The target is a DUF1018 domain-containing protein from Ornithobacterium rhinotracheale. Its binding site centers on a helix and the loop that follows, where small and nonpolar side chains lie among acidic ones.

Target sequence: MKTIEKIQQIVANKGVSAVDLALNVSAMSDGRTTLLEELNEKELTLLLKCYAPKANLNDYVTHLEIEDEKKRLRSIVLKIATKIGVHNPESWAPFNNFMLKSSILHKPLKDYDLEELKELVKQFKSMERKEDAYRKVAGSKPWFRKLGGKPSEN

Starting binder, a 66-residue minibinder: SEEIEALRRELKRLHARRRRLIRQIKRAGDGRRGARLRRQFAETMAEIKDVAEELERLEREARAAQ

Modelled complex:
């Protein structure tokens, strides 16, 4: 993979803004340019070492592992949410509203970091266990509705 | 162009200031002098970001015109 392509992948994976990239490019070229495509190979190598020398390469691999784990945890949340009726894959509005009003940190799913997602999964697994117990008792309402039909934020 | 070259010179000056501040912050540690230097560093980084953003816009326009 070309040096510039490695840098572009790191930028995308770390979420480096266009302005922050321009700042770093200007730093490597001592102010000569802000455009990544205008760096020479020595400057590209220096920029890559700033992002991914072997410690930065480990950071890149770790970033991919973290993003994969976050994706896995989000999938677990969405699967449970669908099972217990909080999410309808055809309309995201009810799930998004639940996340803003009732999830443990009151923010969109996409804004949960890895450790926060672990706690969110615990919340949803607790809700799933209560829903499973409720369904075994014929005619009972789900636990989140036992509080007098507290409105879900659909 | 003359505007692009002026911004390049300014960025070179600002990066030199950034490097000096990093050395000074490392020497000063966590006291009141260090806190003052960290504020100056934040101001310098904000200025670099503003100048780099404008230069990036101009460099993109110049490249597209070629």
């Amino acid at each position: 993979m070309k040096t510039i392509e490695k840098i572009q992948q790191i930028v995308a994976n770390k979420g480096v803004s266009a302005v922050d990239l321009a700042l770093n490019v200007s730093a490597m070229s001592d102010g000569r340019t802000t455009l990544l495509e205008e760096l020479n190979e020595k400057e590209l190598t220096l920029l890559l070492k700033c992002y991914a020398p072997k410690a930065n390469l480990n950071d890149y691999v770790t970033h991919l592992e973290i993003e994969d784990e976050k994706k896995r945890l989000r999938s677990i949340v969405l699967k449970i949410a669908t099972k217990i009726g909080v999410h309808n894959p055809e309309s995201w509005a009810p799930f998004n509203n639940f996340m803003l009003k009732s999830s443990i940190l009151h923010k969109p799913l996409k804004d949960y970091d890895l450790e926060e997602l672990k706690e969110l999964v615990k919340q949803f697994k607790s809700m799933e266990r209560k829903e499973d117990a409720y369904r075994k008792v014929a005619g009972s309402k789900p636990w989140f509705r036992k509080l007098g039909g507290k409105p879900s934020e659909n | 162009s003359e505007e692009i070259e002026a911004l390049r010179r300014e960025l070179k000056r600002l990066h030199a200031r950034r490097r000096r501040l990093i050395r000074q912050i490392k020497r000063a540690g966590d006291g009141r002098r260090g806190a003052r230097l960290r504020r100056q560093f934040a101001e310098t980084m904000a200025e670099i970001k503003d100048v780099a953003e404008e230069l990036e816009r101009l460099e993109r326009e110049a490249r597209a015109a070629q």

The binder's first helix meets target Ser26, Ala27 and the start of the loop, while its second runs from target Val19 and Leu23 past Thr34 to Glu37 and Glu38. All structures and changes in binding described here are computed, and none has been tested by experiment. Each mutant is built on, and compared with, the current lead, initially the starting binder.

I48A gives a much higher predicted affinity. In the second helix, binder Ile48 rests against target Leu23, which alanine only grazes. Binder Ala52 now meets Leu23, and binder Leu11 reaches target Ser26, suggesting that less bulk lets the helices settle closer. This mutant becomes the current lead.

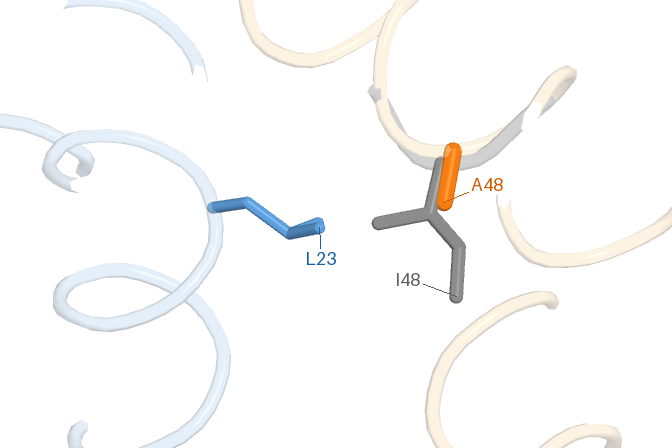
I48A beside target Leu23, with the old binder laid onto the new pose, the old side chain in gray, the new in orange and target residues in blue. Throughout, dashed lines are the polar contacts of just the one model drawn; the text goes by what most predictions agree on, which may be fewer bonds.

With R18V, predicted affinity is much lower. Arg18, in the binder's first helix, only brushes target Leu23 and Ala27, whereas valine lies against target Tyr60 and Leu64. The salt bridge from binder Arg19 to target Asp30 disappears, along with some second-helix packing, so the new contacts may come at the expense of better ones.

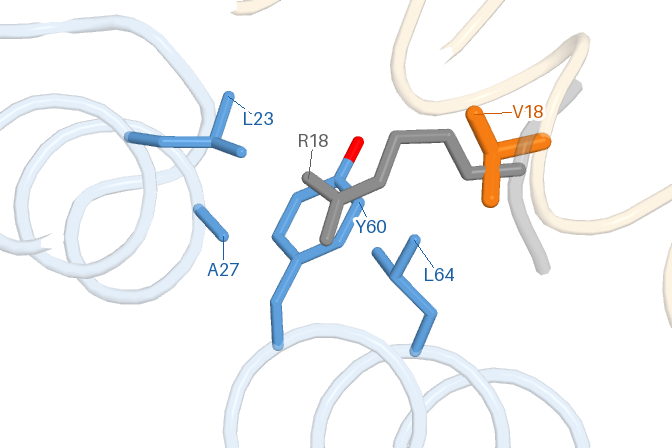
R18V with target Leu23, Ala27, Tyr60 and Leu64.

R19D lowers predicted affinity sharply. Binder Arg19 pairs with target Asp30; aspartate instead hydrogen-bonds to target Tyr60 and touches Leu64, and its first-helix neighbors also engage that region. Replacing an attraction to Asp30 with a like charge probably outweighs these gains.

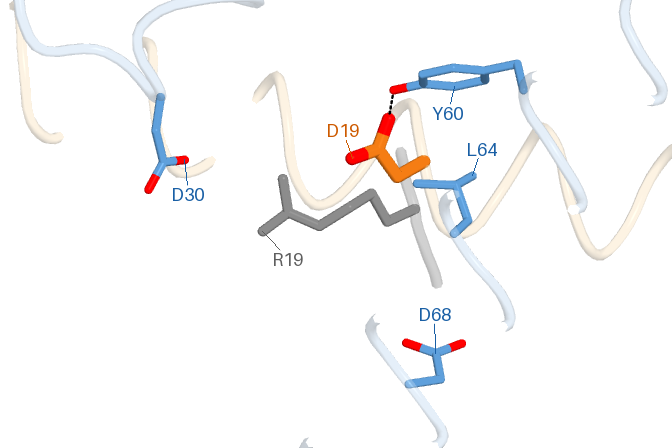
R19D with target Asp30, Tyr60, Leu64 and Asp68.

The K49F mutant has a far lower predicted affinity. Binder Lys49 lays its hydrocarbon stem across target Val19 and Leu23 and ends in a salt bridge with Asp20. Phenylalanine touches the same residues but offers the carboxylate no partner, the likely source of the loss.

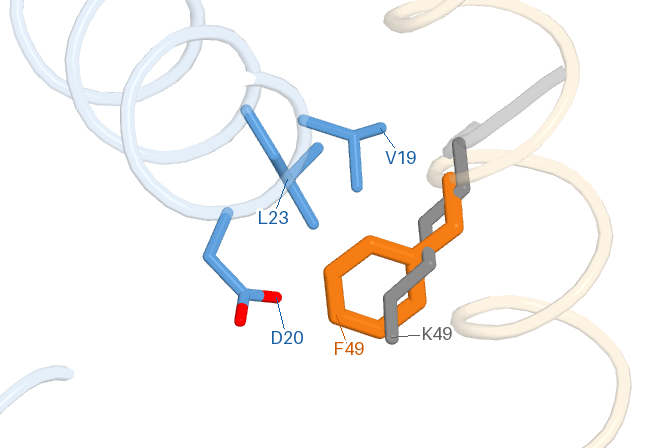
K49F with target Val19, Asp20 and Leu23.

For R19S+R60K, predicted affinity is much lower. In the current lead, binder Arg19 pairs with target Asp30, and binder Arg60 touches target Leu35 and pairs with Glu37. Serine removes a charge that lysine would retain, but the mutant cannot be placed reliably, and the two substitutions' effects are inseparable.

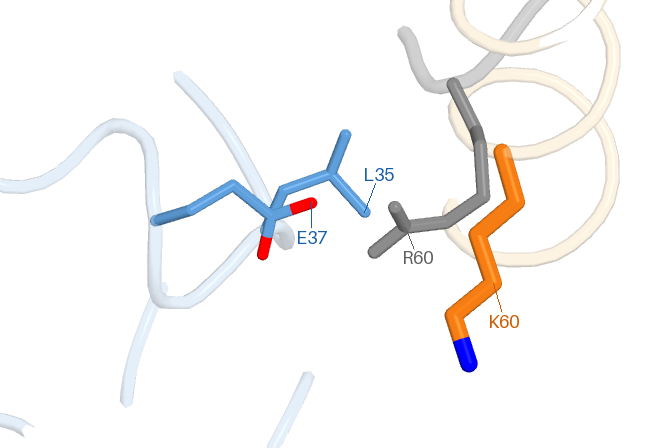
R60K with target Leu35 and Glu37.

K12R+E56I brings a large drop in predicted affinity. Binder Lys12 ordinarily lies against target Asp30, and binder Glu56 against target Ala22 and Thr34. Arginine is bulkier at its tip, and isoleucine branches near the backbone. Either might fit poorly, but there is no dependable model of the complex to settle the matter.

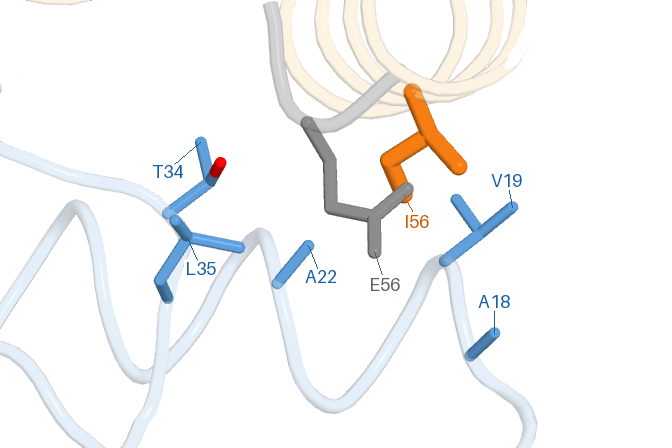
E56I with target Ala18, Val19, Ala22, Thr34 and Leu35.

R19P+R60S leaves predicted affinity far lower. It removes the binder arginines that pair with target Asp30 and Glu37, and puts a proline within the first helix, where it could break backbone hydrogen bonding. How this mutant would sit on the target is uncertain.

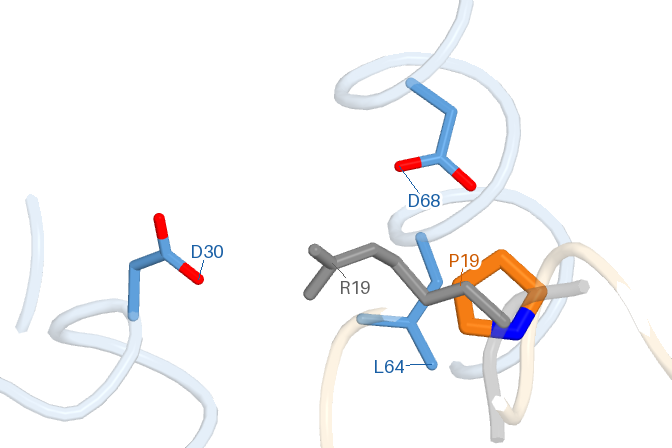
R19P laid onto the current lead's pose, with target Asp30, Leu64 and Asp68.

With L11A+E53Q, predicted affinity falls steeply. Binder Leu11 and Glu53 touch target Ser26 and Val19, respectively, and neither replacement keeps a steady contact. The binder shifts and also loses packing against target Leu23, Thr34 and Leu35, so one or both original residues may help hold it in register.

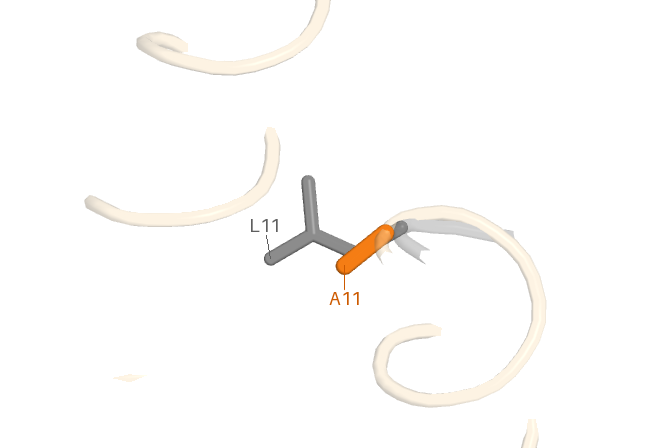
L11A, with the old binder laid onto the new pose and no target residue near enough to draw.

The predicted affinity of H15S+E59N is much lower. Binder His15 hydrogen-bonds to target Ser26 and the backbone of Ala27, while binder Glu59 bonds to both the side chain and backbone of target Thr34. The replacements are polar but perhaps too short to reach, although no trustworthy pose emerges to confirm this.

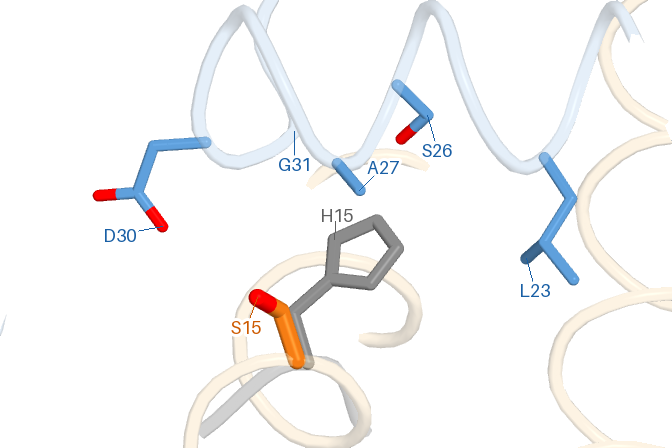
H15S laid onto the current lead's pose, with target Leu23, Ser26, Ala27, Asp30 and Gly31.

H15K+R18F greatly lowers predicted affinity. A flexible lysine replaces the binder's histidine ring over target Ser26 and Ala27, and an aromatic ring replaces the lightly engaged binder Arg18 one turn away. The bound arrangement is unresolved, so loss of the histidine's hydrogen bonds is only a plausible cause.

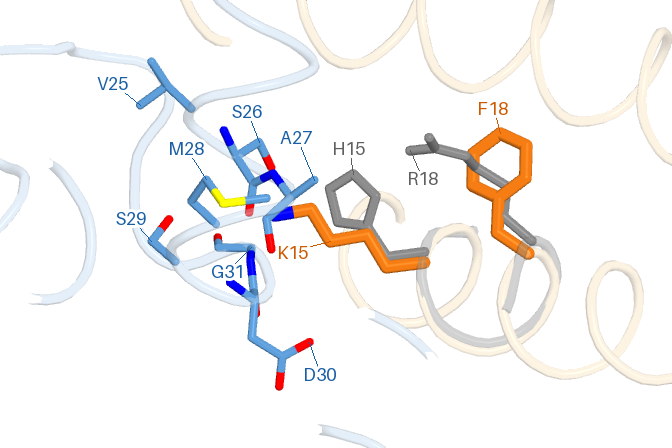
H15K+R18F laid onto the current lead's pose, with target residues Val25 through Gly31.

For R23I+R63G, predicted affinity is lower. Binder position 23 makes no steady contact before or after. Binder Arg63, however, touches target Leu35 and forms salt bridges with Glu37 and Glu38, all of which glycine gives up. That loss may explain the result, though neither substitution is examined alone.

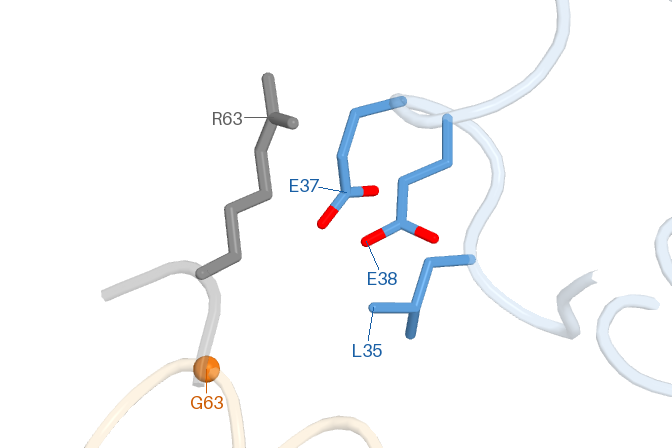
R63G with target Leu35, Glu37 and Glu38.

K12H+E59Y has a far lower predicted affinity. Histidine largely removes the binder's charge at position 12, beside target Asp30, and tyrosine puts a large ring where the binder's carboxylate bonds to target Thr34. Both could disturb recognition of the loop, but the modeled placement is too uncertain to show new contacts.

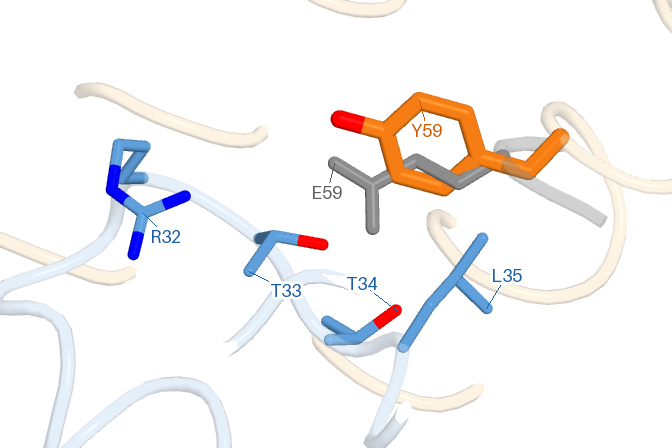
E59Y laid onto the current lead's pose, with target Arg32, Thr33, Thr34 and Leu35.

With E56L+R63K, predicted affinity is higher. Binder Leu56 keeps the glutamate's contacts with target Ala22 and Thr34 and adds Ala18, a largely nonpolar patch. Binder Lys63 retains target Leu35 and the Glu38 salt bridge, although the bridges from binder positions 60 and 63 to target Glu37 lapse. Leucine's fit may drive the gain, but it is not isolated, and the earlier Ile56 mutant cautions against assuming that any nonpolar residue will do. Both substitutions join I48A in the current lead.

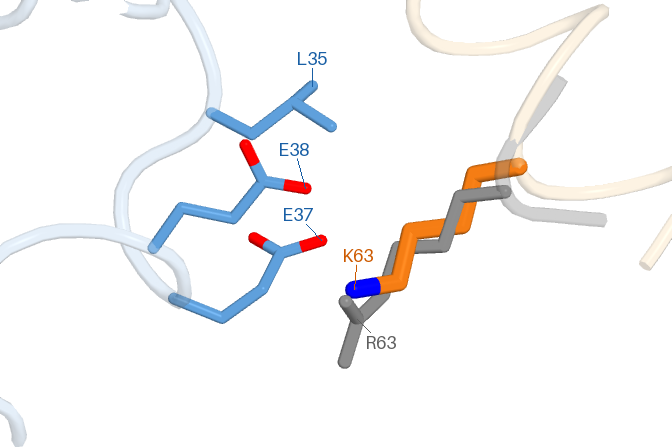
R63K with target Leu35, Glu37 and Glu38.

I22M leaves predicted affinity essentially unchanged. Binder Ile22 only skims target Asn58, while the longer methionine reaches target Val61 and Glu65. Binder Arg8 gains packing against target Arg32, but binder Leu11 leaves target Ser26, and these changes may cancel. The substitution is not carried forward.

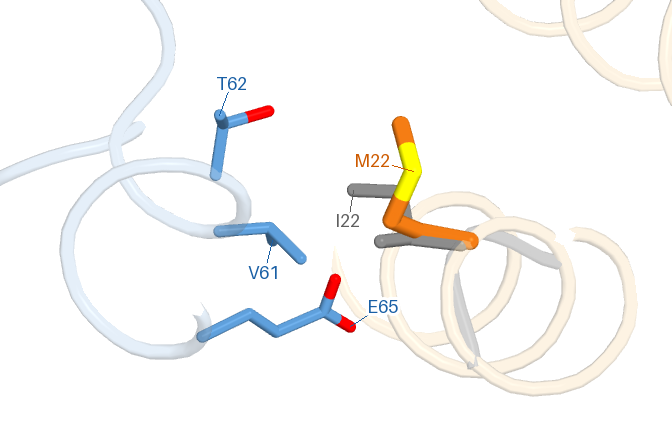
I22M with target Val61, Thr62 and Glu65, the old binder laid onto the new pose.

L55R makes predicted affinity much lower. Binder Leu55 rests on target Thr34; arginine keeps that contact, adds Thr33 and hydrogen-bonds to the target backbone at Gly31 and Arg32. Its neighbors appear to pay for this: binder Leu56 loses target Thr34, and binder Glu59 loses target Thr33 and its bond to the Thr34 backbone.

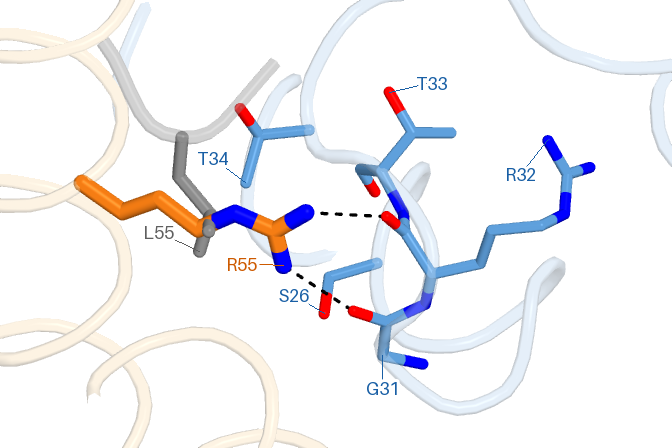
L55R with target Ser26, Gly31, Arg32, Thr33 and Thr34.

The H15L+L55A mutant shows a large fall in predicted affinity. Binder Leu15 still covers target Ser26 and Ala27 but cannot make histidine's hydrogen bonds, and binder Ala55 scarcely reaches target Thr34. Binder Glu59 gains a bond to target Thr33 yet approaches the like-charged Glu38. Lost bonds, thinner packing and repulsion may all contribute.

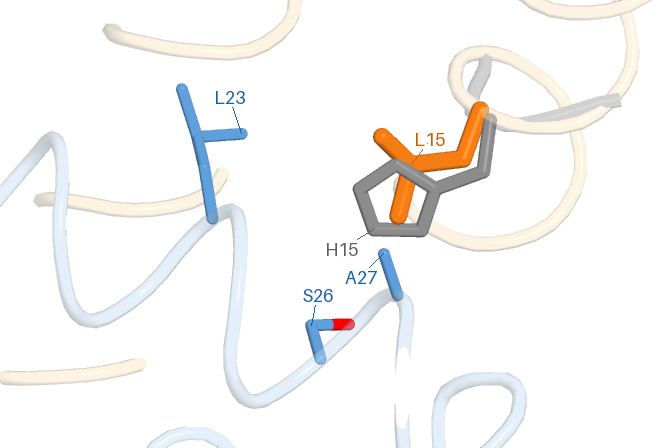
H15L with target Leu23, Ser26 and Ala27, the old binder laid onto the new pose.

For R8L+R19L, predicted affinity is far lower. Binder Arg8 hydrogen-bonds to the backbone of target Arg32, and binder Arg19 pairs with target Asp30. Leucine side chains can do neither, which may be why the mutant finds no well-defined position on the target.

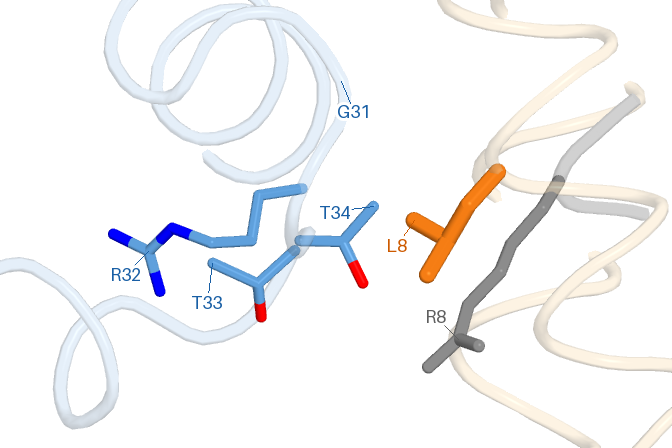
R8L with target Gly31, Arg32, Thr33 and Thr34.

The best design of the series is I48A+E56L+R63K, with a confidently modeled interface and a much higher predicted affinity than the starting binder.

Final sequence: SEEIEALRRELKRLHARRRRLIRQIKRAGDGRRGARLRRQFAETMAEAKDVAEELLRLEREAKAAQ

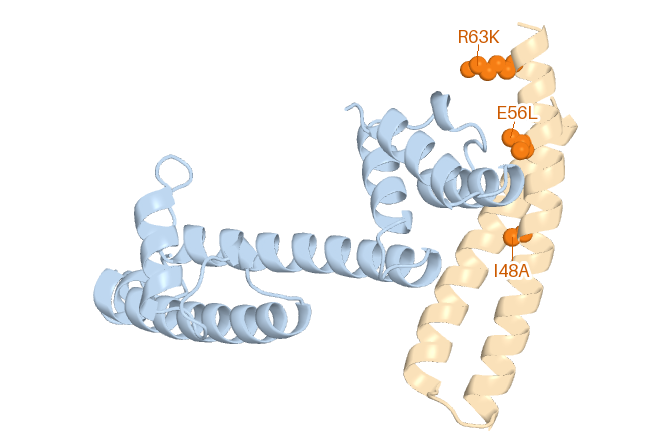
The final complex, with the target in pale blue, the binder in pale orange and the side chains that differ from the start as orange spheres.

The predictions favor a binder whose first helix supplies specific polar partners: His15 for target Ser26 and Ala27, Arg19 for target Asp30, and Arg8 for the loop backbone, with binder Leu11 and Lys12 packing alongside. On the second helix, they favor a small residue at position 48 facing target Leu23, Lys49 for target Val19 and Asp20, leucines at 55 and 56 around target Thr34, Glu59 to hydrogen-bond with that threonine, and a positive charge at 63 near target Glu38. Single substitutions support the choices at binder positions 19, 48, 49 and 55, and keeping Arg18; the rest depend on paired changes. The models argue against restoring bulk at position 48, removing the charged partners of target Asp20 and Asp30, and adding contacts that displace existing bonds to the loop.